Biochemist: A lysine on one helix of the target, a PqqD family protein from unclassified Bacillota, faces a cluster of acidic side chains on the starting nanobody.

The target sequence: MMQQLTLEMVIRRKKEISAADLGMEVAMLNEENGMYYALGEVGTRIWQLIENEVSIKTIVEQLLLEYEVEKDECEKDVFAFMDKMVASKLVYISNCI

The starting nanobody, numbered sequentially rather than by an antibody scheme: QVQLVESGGGLVQSGDSLRLSCTASGRTSSIIELGWYRQAPGKRRELVADIFLGELTEYADSVKGRFTISRDNTKDTVYLQMNSLKPEDTAVYYCNAVLGGTYPEYWGKGTQVTVSS

Co-folded model of the target and the binder:
Amino acid sequence: MMQQLTLEMVIRRKKEISAADLGMEVAMLNEENGMYYALGEVGTRIWQLIENEVSIKTIVEQLLLEYEVEKDECEKDVFAFMDKMVASKLVYISNCI
Amino acid sequence: QVQLVESGGGLVQSGDSLRLSCTASGRTSSIIELGWYRQAPGKRRELVADIFLGELTEYADSVKGRFTISRDNTKDTVYLQMNSLKPEDTAVYYCNAVLGGTYPEYWGKGTQVTVSS
Repeated sequence: MMQQLTLEMVIRRKKEISAADLGMEVAMLNEENGMYYALGEVGTRIWQLIENEVSIKTIVEQLLLEYEVEKDECEKDVFAFMDKMVASKLVYISNCI
Repeated sequence: QVQLVESGGGLVQSGDSLRLSCTASGRTSSIIELGWYRQAPGKRRELVADIFLGELTEYADSVKGRFTISRDNTKDTVYLQMNSLKPEDTAVYYCNAVLGGTYPEYWGKGTQVTVSS
């Protein structure tokens, strides 16, 4: 059963993740679990948006400005994507003051 | 209510390539993740590769650079291109689908890949 994310939650990259820019894609290695990851175009943009810690609300707002997508669809996709990123130990949830 | 059918397995020699296919049918619009697992005799089933929402691809270290997963959304089909096969890759390969919401999982029946030296 996955944690339910909210728009107010703040996302931060894990420091241990080695990432390489491959043009339109980002390749990542999580040395903790020994898994190799690649991001597509939209996933790469989200990765760039979380260079510093940022709320899920901010991620959604920025993607709505950059892509032609409905708000409800964007929110659902971002929540699902962030759930996967947390489960993959590429990011974690932190408090933002 | 998702059914998964794998194909493309077989007996090959070390260094050969194979391409596995998995076609999903049923309530496929809810699928958020498609992937491949494998199980060698006497070992636990392990993740080989998966693709999440078309935007995050994940590979086991043991197949890095040799295997490539891809998805054809128009056919609800996921492929595993396996290059530079080694005897260690011998296993039954299973397709796996995860649906959104409560995240139910579905599994194919598997396809055997055997790599001889």

Structural biologist: That is the target's K84. The nanobody's CDR2 runs along a nearby target strand, around Y36 to G40. All structures here are computed, and each change's effect is inferred from the modelled interface, not measured.

Biochemist: What does the first step do, with D50Y in CDR2 and Y103F in CDR3?

Structural biologist: The variant is predicted to bind far more weakly. D50 forms a salt bridge with the target's K84 and Y103 touches its M2, but the variant has no reliable pose. Neither replacement can be singled out, and the start remains the baseline.

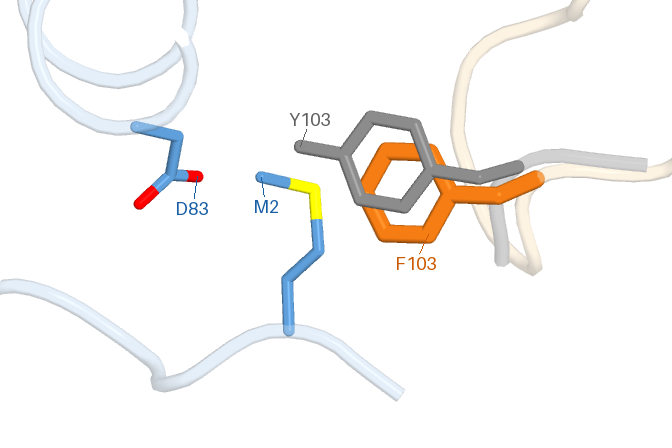
Y103F near target M2 and D83, with the variant laid onto the earlier pose, the old side chain gray, the new orange and target residues blue. The close-ups each come from a single predicted structure, whose polar contacts are dashed; a bond that most other predictions lack is treated as absent in the text.

Biochemist: And T57L, in CDR2?

Structural biologist: Predicted affinity is higher, so this becomes the baseline. Leucine keeps threonine's backbone hydrogen bond to the target's A38 and adds packing against it. That nonpolar contact plausibly helps, although D50's salt bridge drops out.

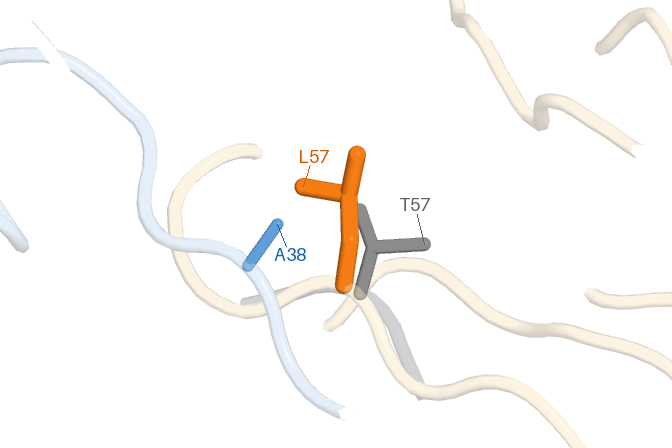
T57L beside target A38.

Biochemist: What about L57I?

Structural biologist: It is a poorer predicted binder, so leucine stays. Both isomers bond to and pack against the target's A38, leaving the contacts no help in explaining the difference.

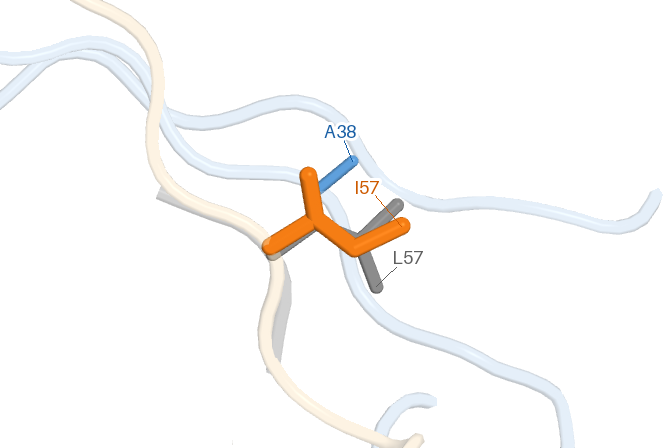
L57I beside target A38.

Biochemist: How does G54D fare, in the same loop?

Structural biologist: Predicted affinity is essentially unchanged, and it is not kept. Like glycine, aspartate only grazes the target's G40, though D50's salt bridge returns.

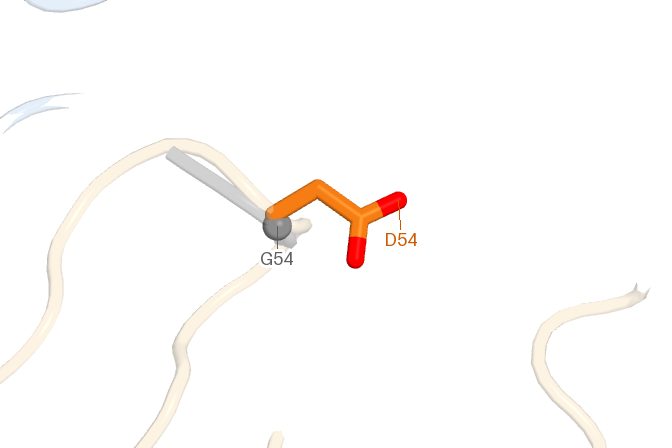
G54D, with no target residue close enough to draw.

Biochemist: And F52K, also in CDR2?

Structural biologist: Predicted affinity is much lower, and it is dropped. The phenylalanine rests on the target's A80, F81 and K84, whereas lysine yields no dependable pose. A positive charge probably suits neither that nonpolar patch nor the neighboring lysine.

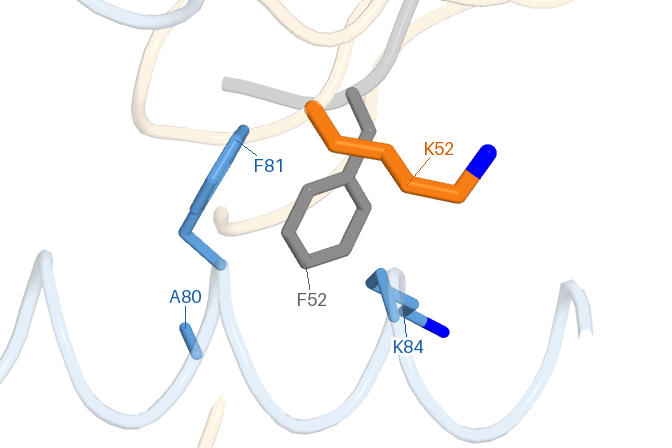
F52K with target A80, F81 and K84.

Biochemist: What happens with E55V, further along CDR2?

Structural biologist: It is a far poorer predicted binder, so glutamate stays. E55 pairs with the target's G40 backbone, packs against G40, V42 and F81, and hydrogen-bonds to the backbone of E41, V42 and G43. It may cap the start of that helix, which valine's side chain cannot do; no trustworthy pose emerges.

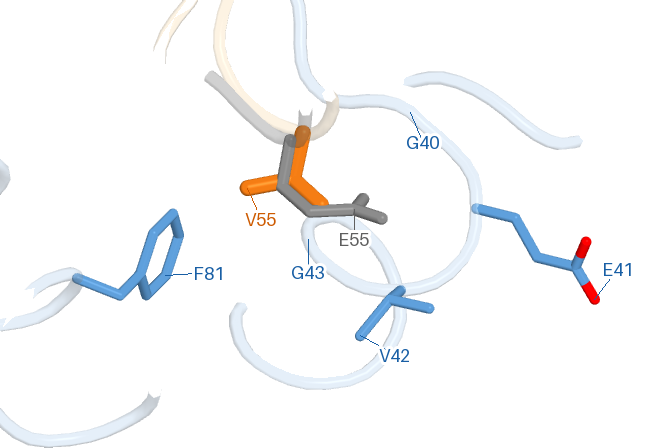
E55V with target G40 to G43 and F81.

Biochemist: Suppose CDR2 takes L56M and L57I together?

Structural biologist: Predicted binding is about level, and the baseline stands. Methionine keeps leucine's contacts with the target's Y37, K84 and M85 and adds L39 and F81, while isoleucine retains only the backbone bond to A38. Since L57I alone lowers predicted affinity, methionine may be compensating.

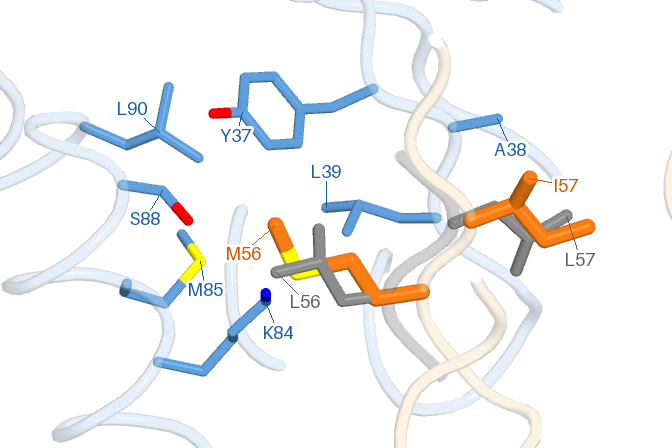
L56M and L57I with target Y37, A38, L39, K84 and M85.

Biochemist: What about reversing a CDR2 charge with E58R?

Structural biologist: Predicted affinity barely moves, and E58 stays. Arginine still lies against the target's M35 and Y37, but loses the hydrogen bond to Y37 and puts a like charge beside K84 in place of a salt bridge. That bridge therefore seems dispensable here.

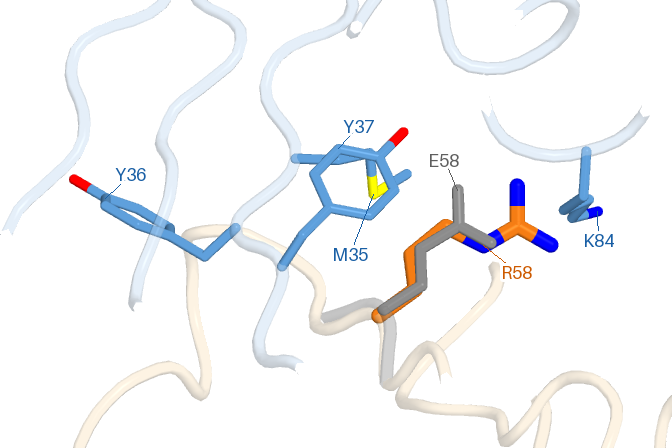
E58R with target M35, Y36, Y37 and K84.

Biochemist: And Y59D, at the end of CDR2?

Structural biologist: It is predicted to bind much more weakly and is set aside. Y59 makes a backbone hydrogen bond with the target's Y36; the variant has no credible pose. Aspartate, a poor strand former, might disturb that pairing.

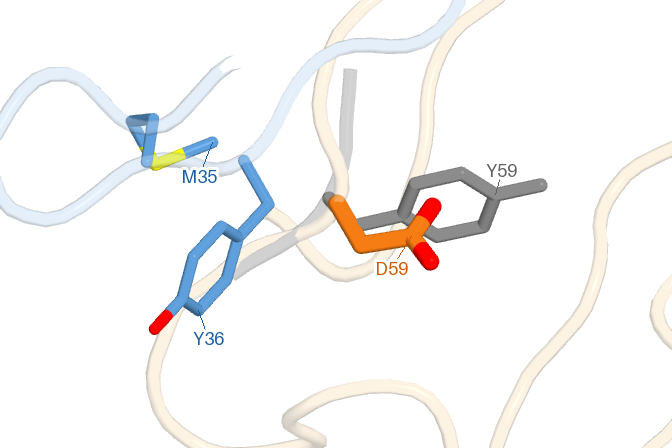
Y59D near target M35 and Y36, with the variant laid onto the earlier pose.

Biochemist: What does E55P do?

Structural biologist: Predicted affinity is far lower, so it is discarded. As with valine, the pose is unresolved. Proline cannot replace glutamate's side-chain bonds to the target's E41 to G43, and it also lacks a backbone NH, which may hinder pairing with G40.

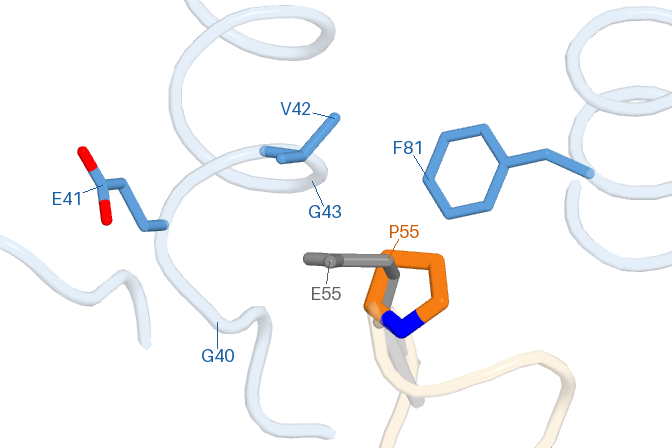
E55P with target G40 to G43 and F81.

Biochemist: And F52Q?

Structural biologist: This one is predicted to bind more weakly, so F52 remains. Glutamine touches the target's K84 and hydrogen-bonds to the A80 backbone, but gives up packing on A80 and F81. In this baseline, a polar bond apparently does not repay the lost nonpolar contact.

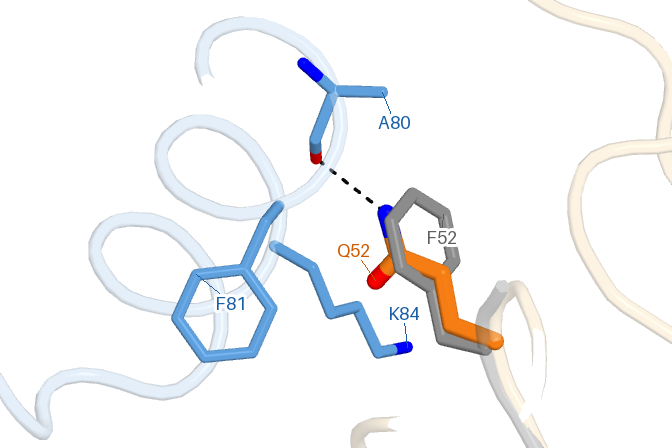
F52Q with target A80, F81 and K84.

Biochemist: How about G54Y?

Structural biologist: It is predicted to bind far more tightly and becomes the baseline. Where glycine hardly meets the target, tyrosine nestles among its V42, I46, D77, V78 and F81. Filling this largely hydrophobic pocket between helices probably explains the gain. The nanobody's L53 also reaches D77, L56 reaches F81 and D50 regains its salt bridge, while E55 loses its bonds to E41 and V42.

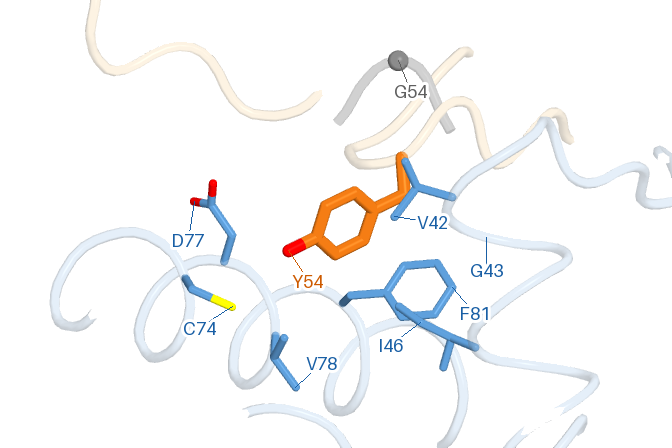
G54Y among target V42, I46, D77, V78 and F81, with the old binder laid onto the new pose.

Biochemist: What comes of E58D?

Structural biologist: Predicted affinity is much lower, and glutamate is retained. E58 packs along the target's M35 and Y37 and makes polar contacts with Y37 and K84; aspartate gives no reliable pose. With arginine tolerated earlier, reach may matter more than charge.

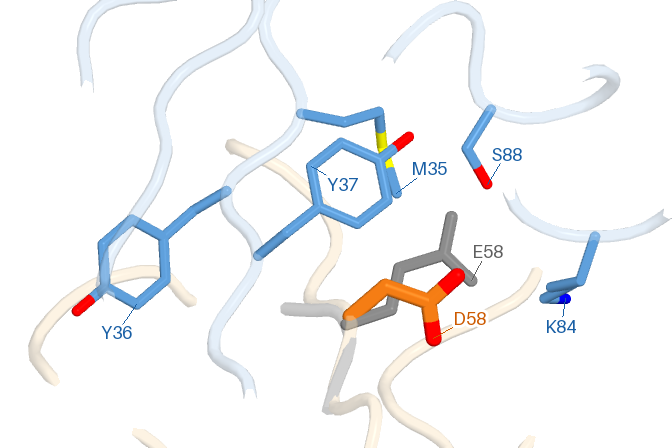
E58D with target M35, Y37 and K84.

Biochemist: And L57F with E58M?

Structural biologist: The pair makes a much poorer predicted binder and is not adopted. Phenylalanine preserves leucine's contacts with the target's A38. Methionine touches Y37 and K84, but loses M35 and glutamate's polar bonds. The nanobody's Y54 also slips away from V42 and I46, which may contribute, though neither replacement is isolated.

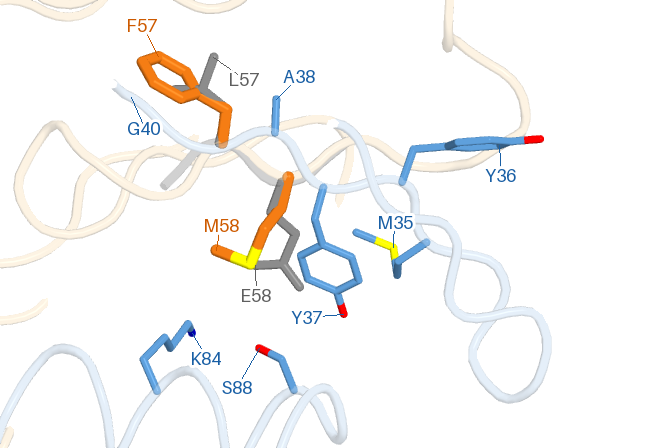
L57F and E58M with target M35, Y37, A38 and K84.

Biochemist: What about F52G with Y59L?

Structural biologist: Together they are predicted to bind more tightly, giving a new baseline. Glycine abandons phenylalanine's contacts, but the nanobody's L53 now packs against the target's A80 and F81, and its E33, in CDR1, against K84. L59 keeps the backbone bond to Y36 without tyrosine's packing. With Y54 in place, neighbors may be able to cover for F52, but the credit cannot be divided between the replacements.

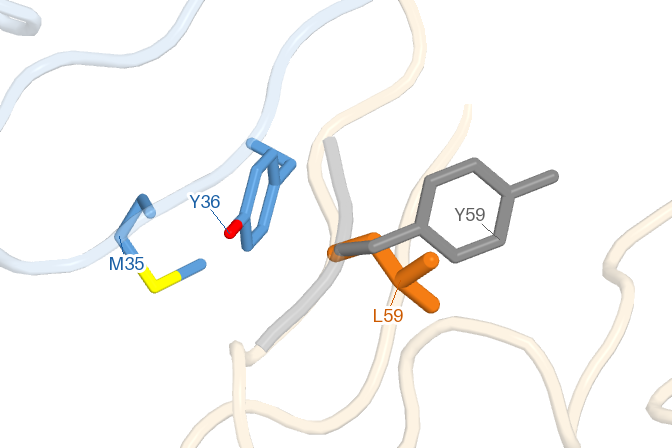
Y59L beside target M35 and Y36.

Biochemist: And L53Y with E55N, both in CDR2?

Structural biologist: Predicted affinity is far lower, so the baseline holds. Tyrosine covers the target's D77, A80 and F81 just as leucine does, while asparagine trades glutamate's packing on G40 for glancing contact. The nanobody's Y54 loses its backbone bond to G40 and its contact with G43. Either replacement could be unsettling the loop.

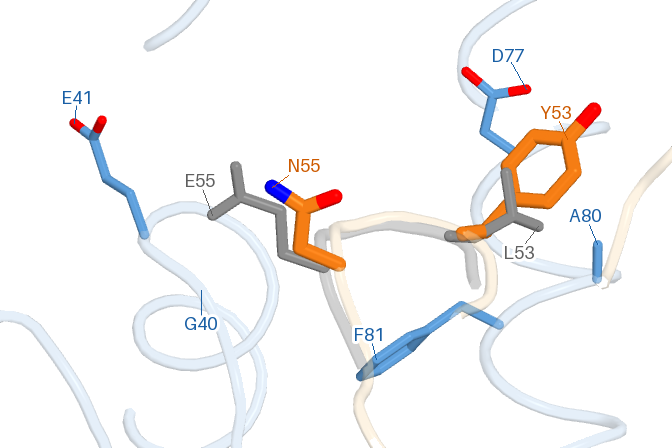
L53Y and E55N with target G40, D77, A80 and F81.

Biochemist: What does Y103R do in CDR3?

Structural biologist: It is a comparable predicted binder and is not carried forward. Tyrosine now packs against and hydrogen-bonds to the target's D83, whereas arginine merely brushes A80 and K84. The D83 contact appears to add little.

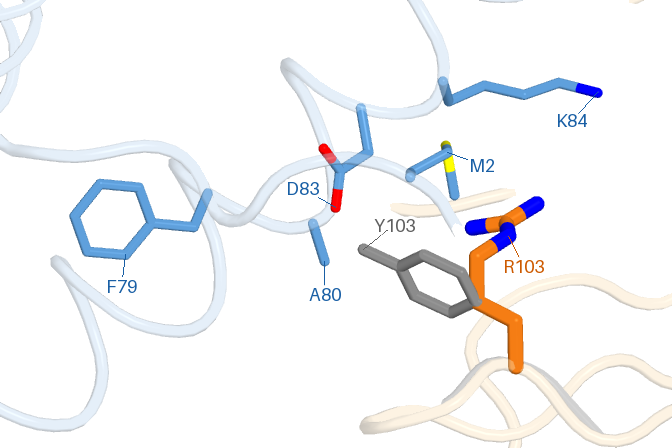
Y103R with target A80, D83 and K84.

Biochemist: And Y54G with L56M?

Structural biologist: This variant is predicted to bind far more weakly and is dropped. Methionine matches leucine's contacts with the target's Y37, L39, F81, K84 and M85. Glycine keeps the backbone bond to G40 but empties the pocket between the helices. Given the earlier G54Y step, that vacancy is the likelier cause.

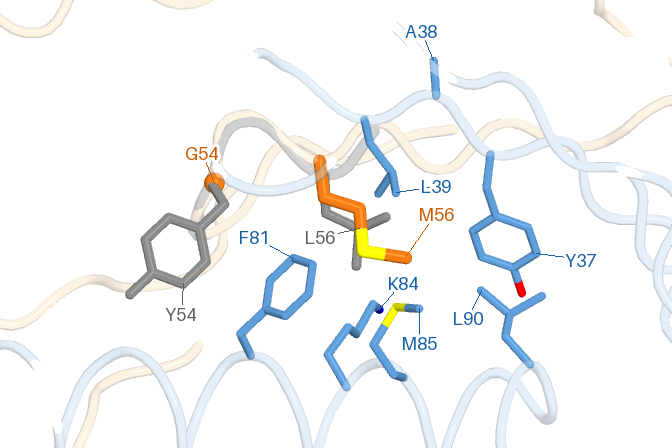
Y54G and L56M with target Y37, L39, F81, K84 and M85.

Biochemist: Which design comes out best overall?

Structural biologist: The one carrying F52G, G54Y, T57L and Y59L. It has a confidently modelled interface and a far higher predicted affinity than the start.

Its sequence: QVQLVESGGGLVQSGDSLRLSCTASGRTSSIIELGWYRQAPGKRRELVADIGLYELLELADSVKGRFTISRDNTKDTVYLQMNSLKPEDTAVYYCNAVLGGTYPEYWGKGTQVTVSS

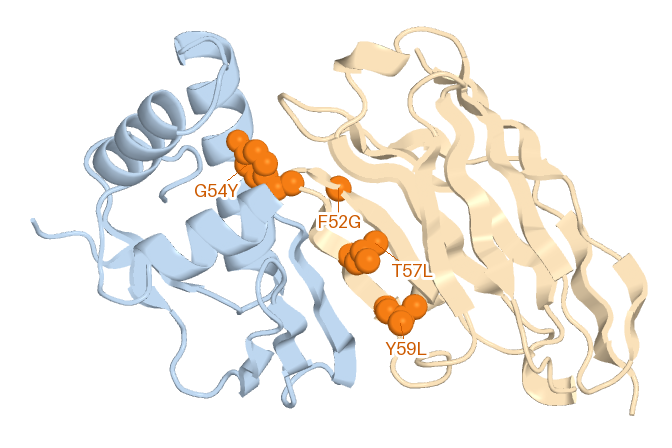
The final complex, with the target pale blue, the binder pale orange and side chains that differ from the start as orange spheres.

Biochemist: So what does this target want from a binder?

Structural biologist: The predictions favor a CDR2 that pairs backbone to backbone with the target's Y36, A38 and G40, and puts tyrosine at binder position 54 into the pocket lined by V42, I46, V78 and F81. Nonpolar side chains flank it: leucine at 53 against A80 and F81, leucine or perhaps methionine at 56 against Y37, L39 and M85, and leucine at 57 over A38. The binder's E33, D50 and E58 surround the target's K84, although 58 also tolerates arginine. Position 103 seems permissive.

They favor keeping glutamate at 55, and avoiding valine or proline there, aspartate at 58 or 59, and lysine or glutamine at 52. Glycine at 52 is supported only alongside Y54 and L59.